The target was the serine/threonine-protein kinase CtkA.

Target sequence: MNGRILLYKSGTEGFANSGLEPYSEYYASQIAKAMELRYVEYGLSQWKGKLCSTCELFTSMDVSFISIGRLVKTGGIEAVRSYYLNLGDDFYQELIDMLVFDAIILNEDRHFGNFGVLIDSHTNEIIAPAPIFDNGLSLLCYAMDDDFKNINEYIKTRQPASYQDFISYVKPLMNNRQREKVRKLLDFHFQSSFKYKLNRKRLKQLEFIIQERSKALLE

Starting minibinder: MKKIPVILQGSDSGKPYAPEQEVDPDSPEYEKILENAIADVEYAIDKIEHILKFDPDSGLAEMLKQQLKELKEDLEELKEELKKVKKRS

All structures and binding effects here were computed, and none was checked by experiment.

The first step was S58E, at a binder loop serine that rested against the target's Phe65. Predicted affinity fell, so the starting design remained the template. The variant could not be placed reliably, though a longer, charged side chain may have been hard to accommodate there.

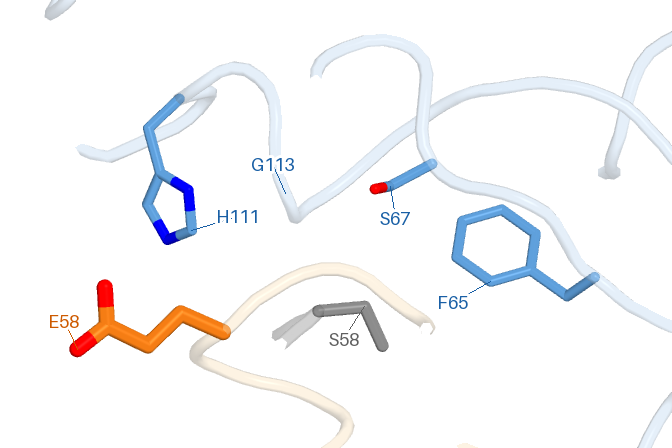
S58E laid onto the template's pose, with the old side chain gray, the new one orange, and target Phe65, Ser67, His111 and Gly113 blue. Throughout, dashed lines are the polar contacts of just the one model drawn; the discussion ignores those that don't recur across predictions.

Q9D changed a loop glutamine that touched target Leu6 and shared a backbone hydrogen bond with Arg4. The modelled interaction was about as strong as before, and the mutation was dropped. Aspartate formed a salt bridge with target Arg4 but lost the backbone bond and sat near the like-charged Glu56, so gains and costs probably cancelled.

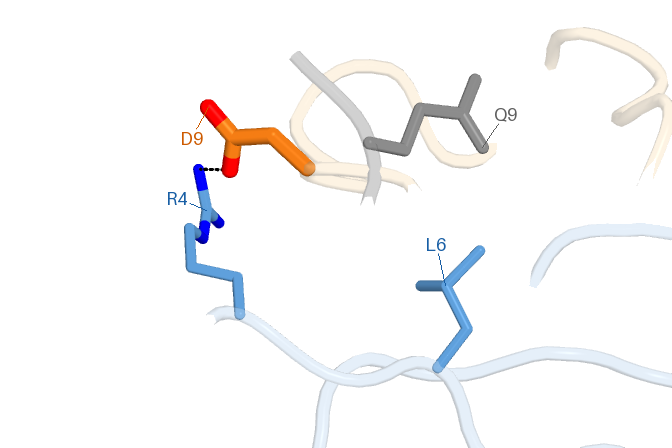
Q9D beside target Arg4 and Leu6.

Next came D74H in the binder's second helix, where aspartate had a salt bridge with target Lys48. Predicted affinity rose sharply, and this variant became the template. Histidine lay against both Trp47 and Lys48 of the target, suggesting that a ring suited this aromatic patch better than a small acid. Binder Glu77 took over the salt bridge, Pro5 reached target Trp47, and binder Val6 gained a hydrogen bond to target Tyr8, while the binder's Tyr17 and Pro19 lost contacts.

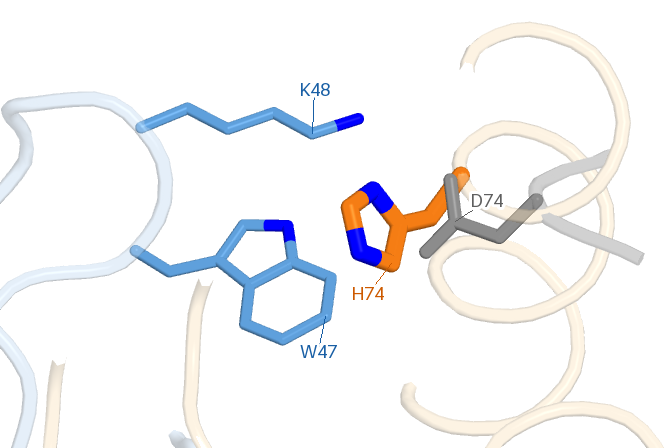
D74H with target Trp47 and Lys48.

Q67V and H74E were then combined, replacing that histidine and a glutamine on the same helix that touched target Leu7 and hydrogen-bonded to the Tyr8 backbone. The pair was predicted to destabilize the complex severely and was discarded. No dependable arrangement emerged, and losing either the hydrogen bond or the ring could have been responsible.

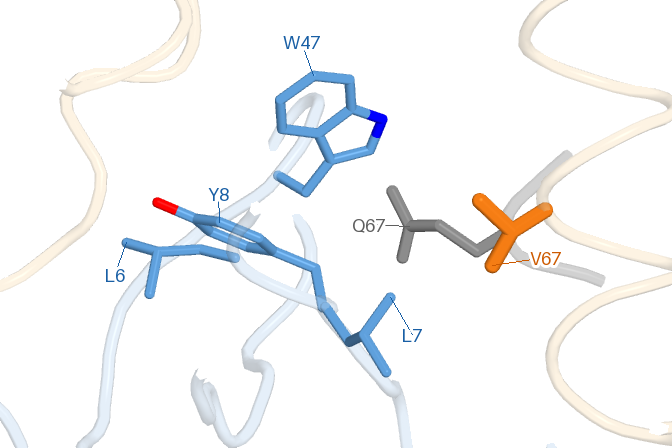
Q67V among target Leu6, Leu7, Tyr8 and Trp47.

E20S shortened a loop glutamate that only grazed target Gln46 and Lys48. Predicted binding hardly moved, and the template stood. Serine still brushed Gln46, as might be expected of a position on the fringe of the interface.

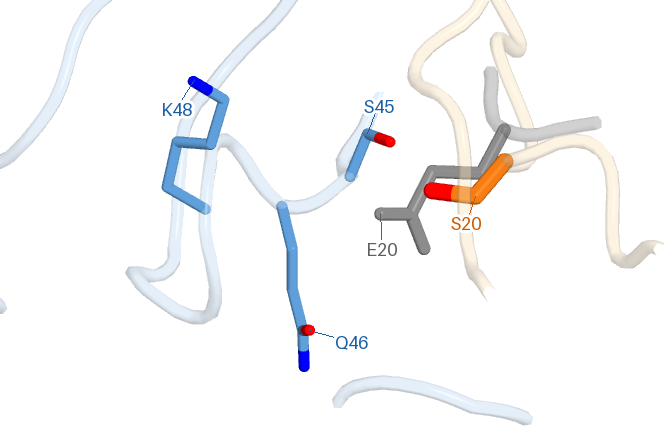
E20S near target Ser45, Gln46 and Lys48.

D12A removed a loop charge that had no consistent partner on the target. With predicted affinity essentially level, it was not kept. Alanine skimmed target Arg4 and Glu56, and new contacts from binder Tyr17 and Phe54 apparently added little.

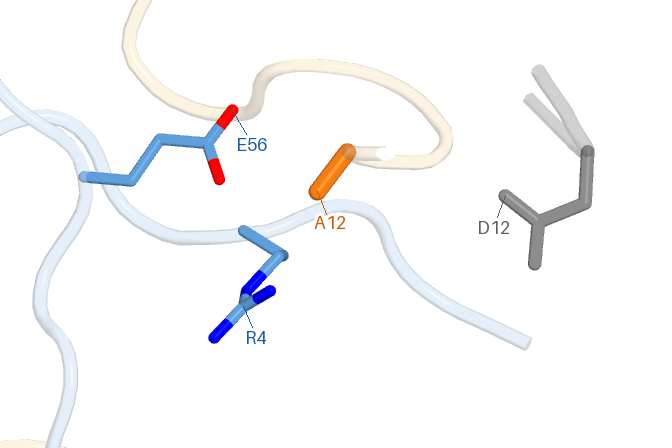
D12A near target Arg4 and Glu56, with the old binder laid onto the new pose.

The following step paired A44K with D55E. The first-helix alanine had sat against target Ile5, and the loop aspartate had formed a salt bridge with target Arg70. The modelled interaction got much weaker, leaving the template unchanged. The new contacts were too uncertain to read. Lysine may have crowded a hydrophobic contact, or the longer acid may have misplaced its charge.

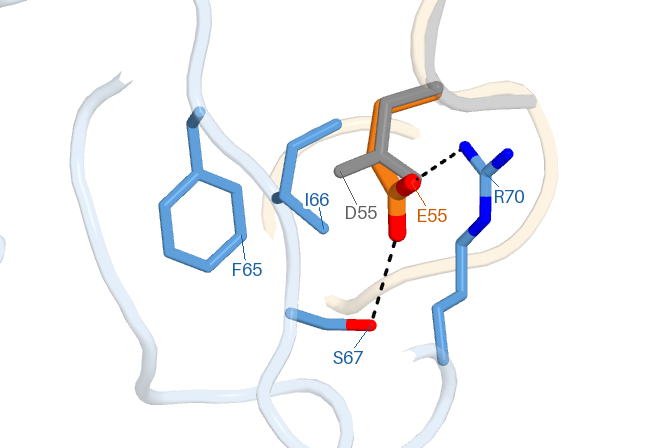
D55E with target Phe65, Ile66, Ser67 and Arg70.

L8F enlarged a loop leucine that leaned on target Ile5. It was predicted to impair binding and was set aside. Phenylalanine kept Ile5 and also reached target Met1, so the contacts did not explain the loss.

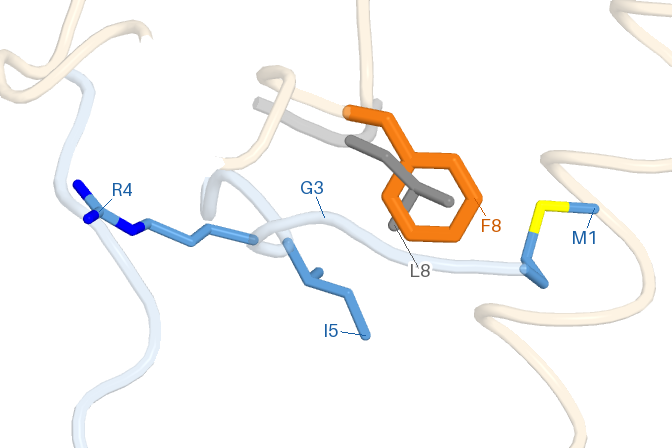
L8F beside target Met1, Gly3, Arg4 and Ile5.

L64A trimmed a second-helix leucine in contact with target Leu7. The complex was predicted to be about equally stable, and the template kept its leucine. Alanine no longer reached the target, but binder Ile48 now met target Ile5 and Leu7, perhaps compensating.

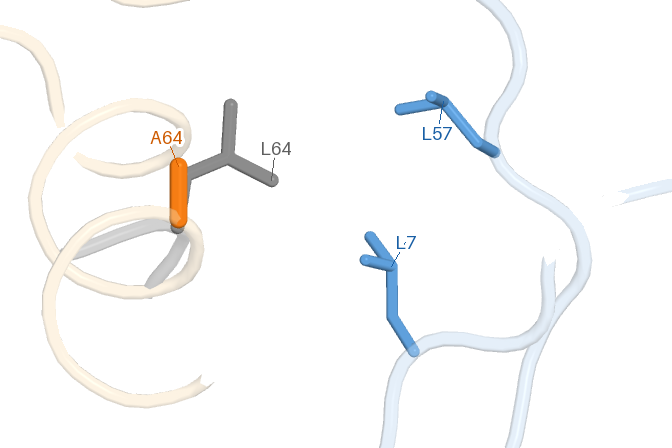
L64A near target Leu7 and Leu57.

Q67V was then tried alone, again removing the amide that bonded to the backbone of target Tyr8. Predicted affinity fell steeply, and glutamine stayed. Although no trustworthy structure resulted, this mutation was evidently damaging without H74E. Valine is short, favors helices less and cannot hydrogen-bond through its side chain, so it probably left the target backbone without a partner.

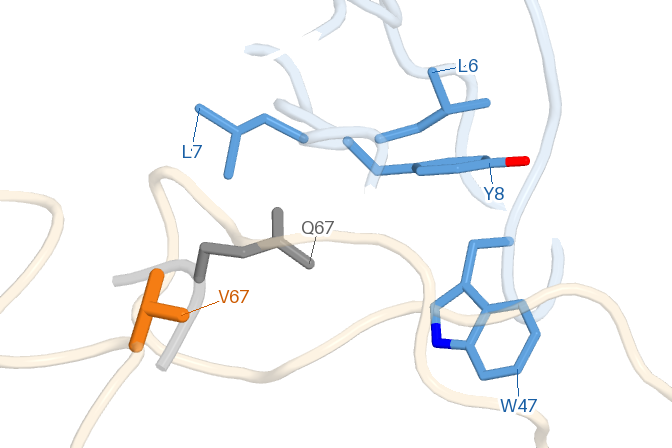
Q67V facing target Leu6, Leu7, Tyr8 and Trp47.

P5W and H74Q altered two binder residues touching target Trp47: a loop proline, and the histidine that also met target Lys48. Together they were predicted to impair binding greatly, and neither was retained. The new tryptophan contacted both target residues, but glutamine scarcely reached Trp47, and binder Val6 and Ile7 lost their backbone hydrogen bonds. The bulky ring may have displaced the loop, though its effect could not be separated from losing histidine.

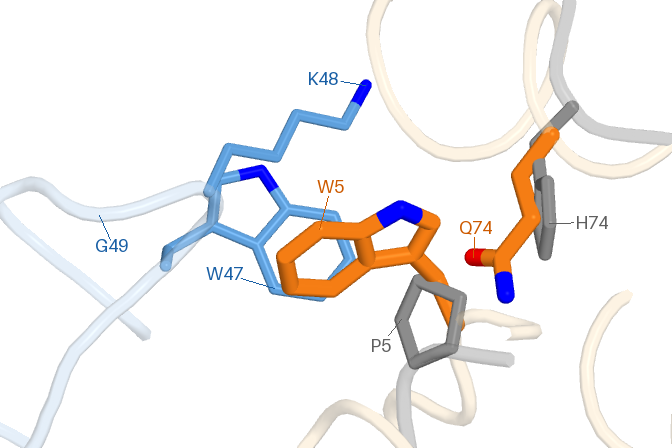
P5W and H74Q around target Trp47, Lys48 and Gly49, with the old binder laid onto the new pose.

F54Y added a hydroxyl to a first-helix ring in light contact with target Ser64, Ile66, Arg70 and Ser121. The modelled interaction held roughly steady, so the template did not change. Tyrosine also made only glancing contacts, and its hydroxyl seemingly found no useful partner.

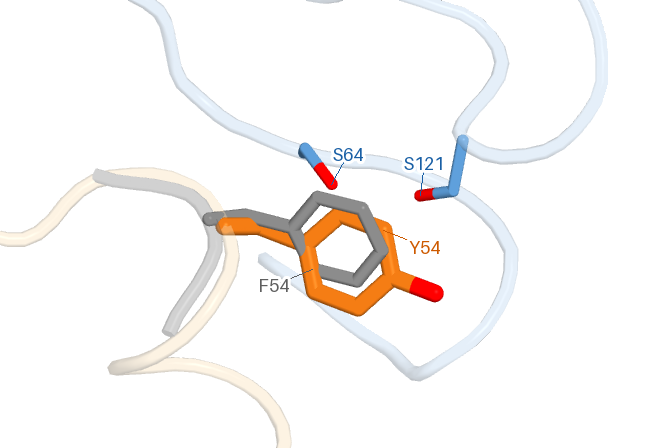
F54Y with target Ser64 and Ser121.

Q9V returned to the loop glutamine that touched target Leu6 and paired with the Arg4 backbone. It was predicted to stabilize the complex and joined D74H in the template. Valine preserved the backbone bond while fitting against target Arg4, Leu6 and Glu56. Binder Pro16 and His74 also gained hydrogen bonds, to target Thr54 and Lys48 respectively. Unlike aspartate, valine brought no charge near Glu56, and its branched shape may have favored an extended backbone.

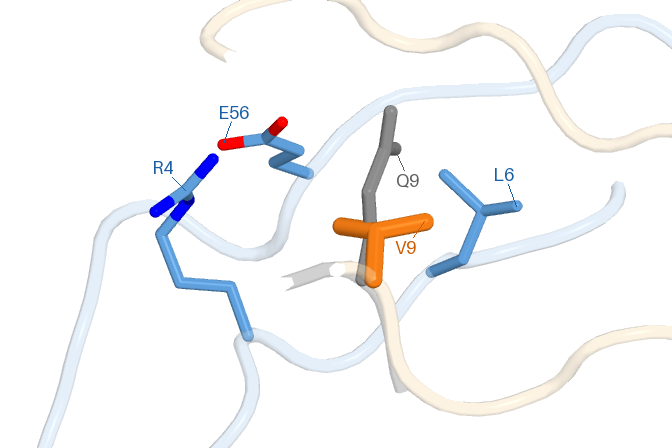
Q9V with target Arg4, Leu6 and Glu56.

P16A came together with E70A. The loop proline had touched target Glu41, Tyr42 and Cys55 and bonded through its backbone to Thr54, while the second-helix glutamate had lain against target Trp47 and hydrogen-bonded to it. A large fall in predicted affinity ruled the pair out. The alanines merely brushed target Glu56 and Trp47 respectively, so either stripped patch, or both, could have caused it.

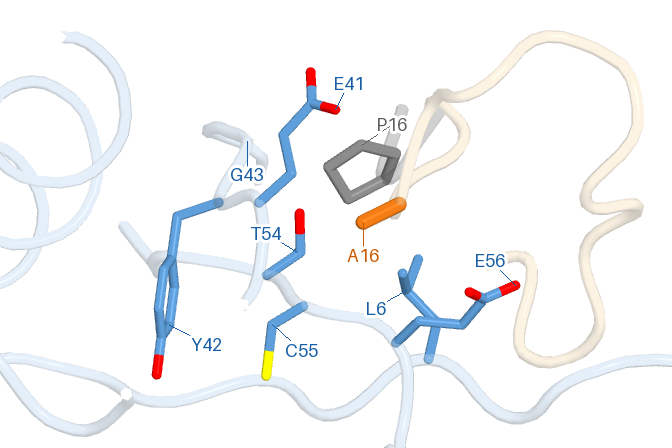
P16A amid target residues including Glu41, Tyr42, Thr54, Cys55 and Glu56.

S13Q and E77A changed a loop serine just within reach of target Arg4 and Glu56, and the second-helix glutamate paired with target Lys48. The modelled interaction became far weaker, and both mutations were dropped. The binder's placement was uncertain. Losing the salt bridge was a plausible cause, but the larger glutamine could also have interfered.

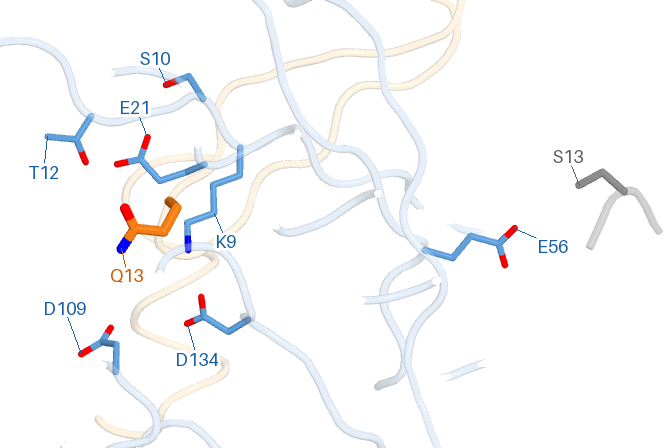
S13Q laid onto the template's pose, with target residues including Lys9, Ser10, Thr12 and Glu56.

M63V and Q67Y both fell in the second helix, where methionine had grazed target Leu7 and Lys9, and glutamine still bonded to the target's Tyr8 backbone. This combination was predicted to destabilize the complex greatly and was not adopted. It gave no reliable binding geometry. Tyrosine, like valine, may have been unable to reproduce glutamine's bond, although M63V could have contributed.

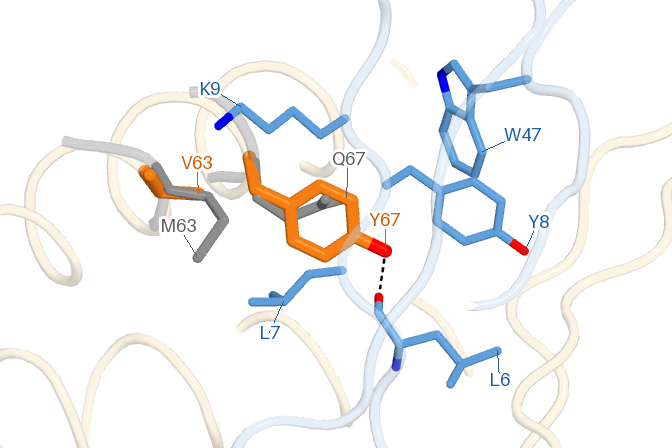
M63V and Q67Y with target Leu6, Leu7, Tyr8, Lys9 and Trp47.

K47V and I51Q replaced first-helix neighbors: a lysine touching target Ile5 and Met61, and an isoleucine touching target Leu57 and Ser60. Predicted affinity rose, and both entered the template. Valine sat against target Ile5, Ser60 and Met61, while glutamine reached Thr59, Ser64 and Phe65 and hydrogen-bonded to the Phe65 backbone. Binder His50 and Asp55 gained hydrogen bonds too, though Ser58 lost contact with target Phe65. A nonpolar residue by the hydrophobic patch and an amide by the backbone both made chemical sense, but neither was tested alone.

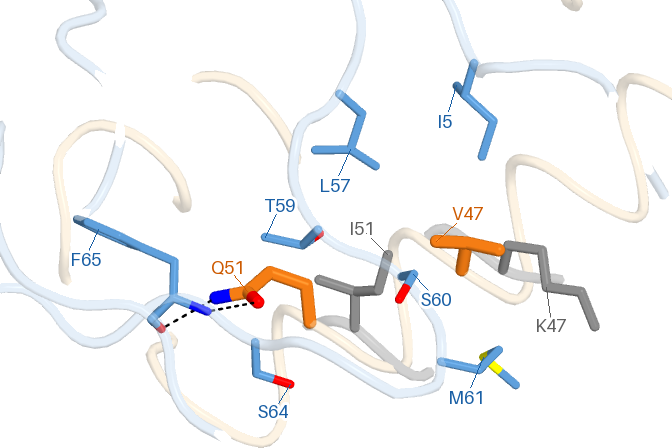
K47V and I51Q among target Ile5, Leu57, Thr59, Ser60, Met61, Ser64 and Phe65.

The best design overall carried Q9V, K47V, I51Q and D74H, and its predicted affinity was far above that of the start.

Its sequence: MKKIPVILVGSDSGKPYAPEQEVDPDSPEYEKILENAIADVEYAIDVIEHQLKFDPDSGLAEMLKQQLKELKEHLEELKEELKKVKKRS

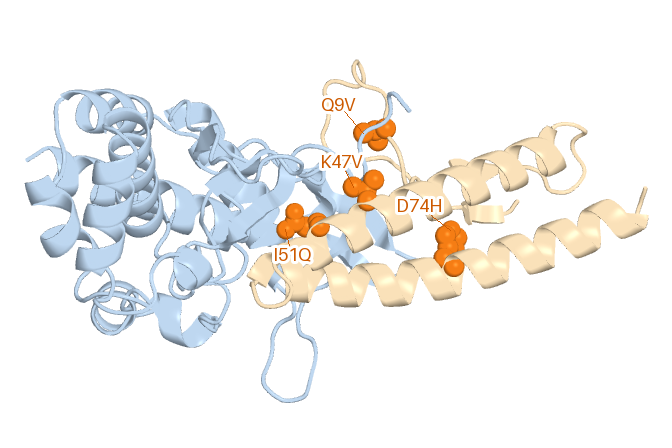
The whole final complex, with the target pale blue, the binder pale orange and side chains that differ from the start as orange spheres.

The predictions favored a binder that hydrogen-bonded to CtkA's N-terminal stretch from Arg4 to Tyr8, using the backbone of binder residues 6, 7 and 9 and the side chain of Gln67. A compact, nonpolar residue worked best at binder position 9. Around target Trp47 and Lys48, they favored histidine at position 74, accompanied by binder Pro5, Glu70 and Glu77, although those three were only changed in double mutants. On the first helix, they preferred nonpolar Val47 together with polar Gln51.

The substitutions tried at binder positions 12, 20, 54 and 64 made little predicted difference. The clearest mutation to avoid was Q67V, followed by glutamate at 58 and phenylalanine at 8. The paired mutations also argued, less directly, for keeping the binder's Pro16, small Ala44 and short, acidic Asp55.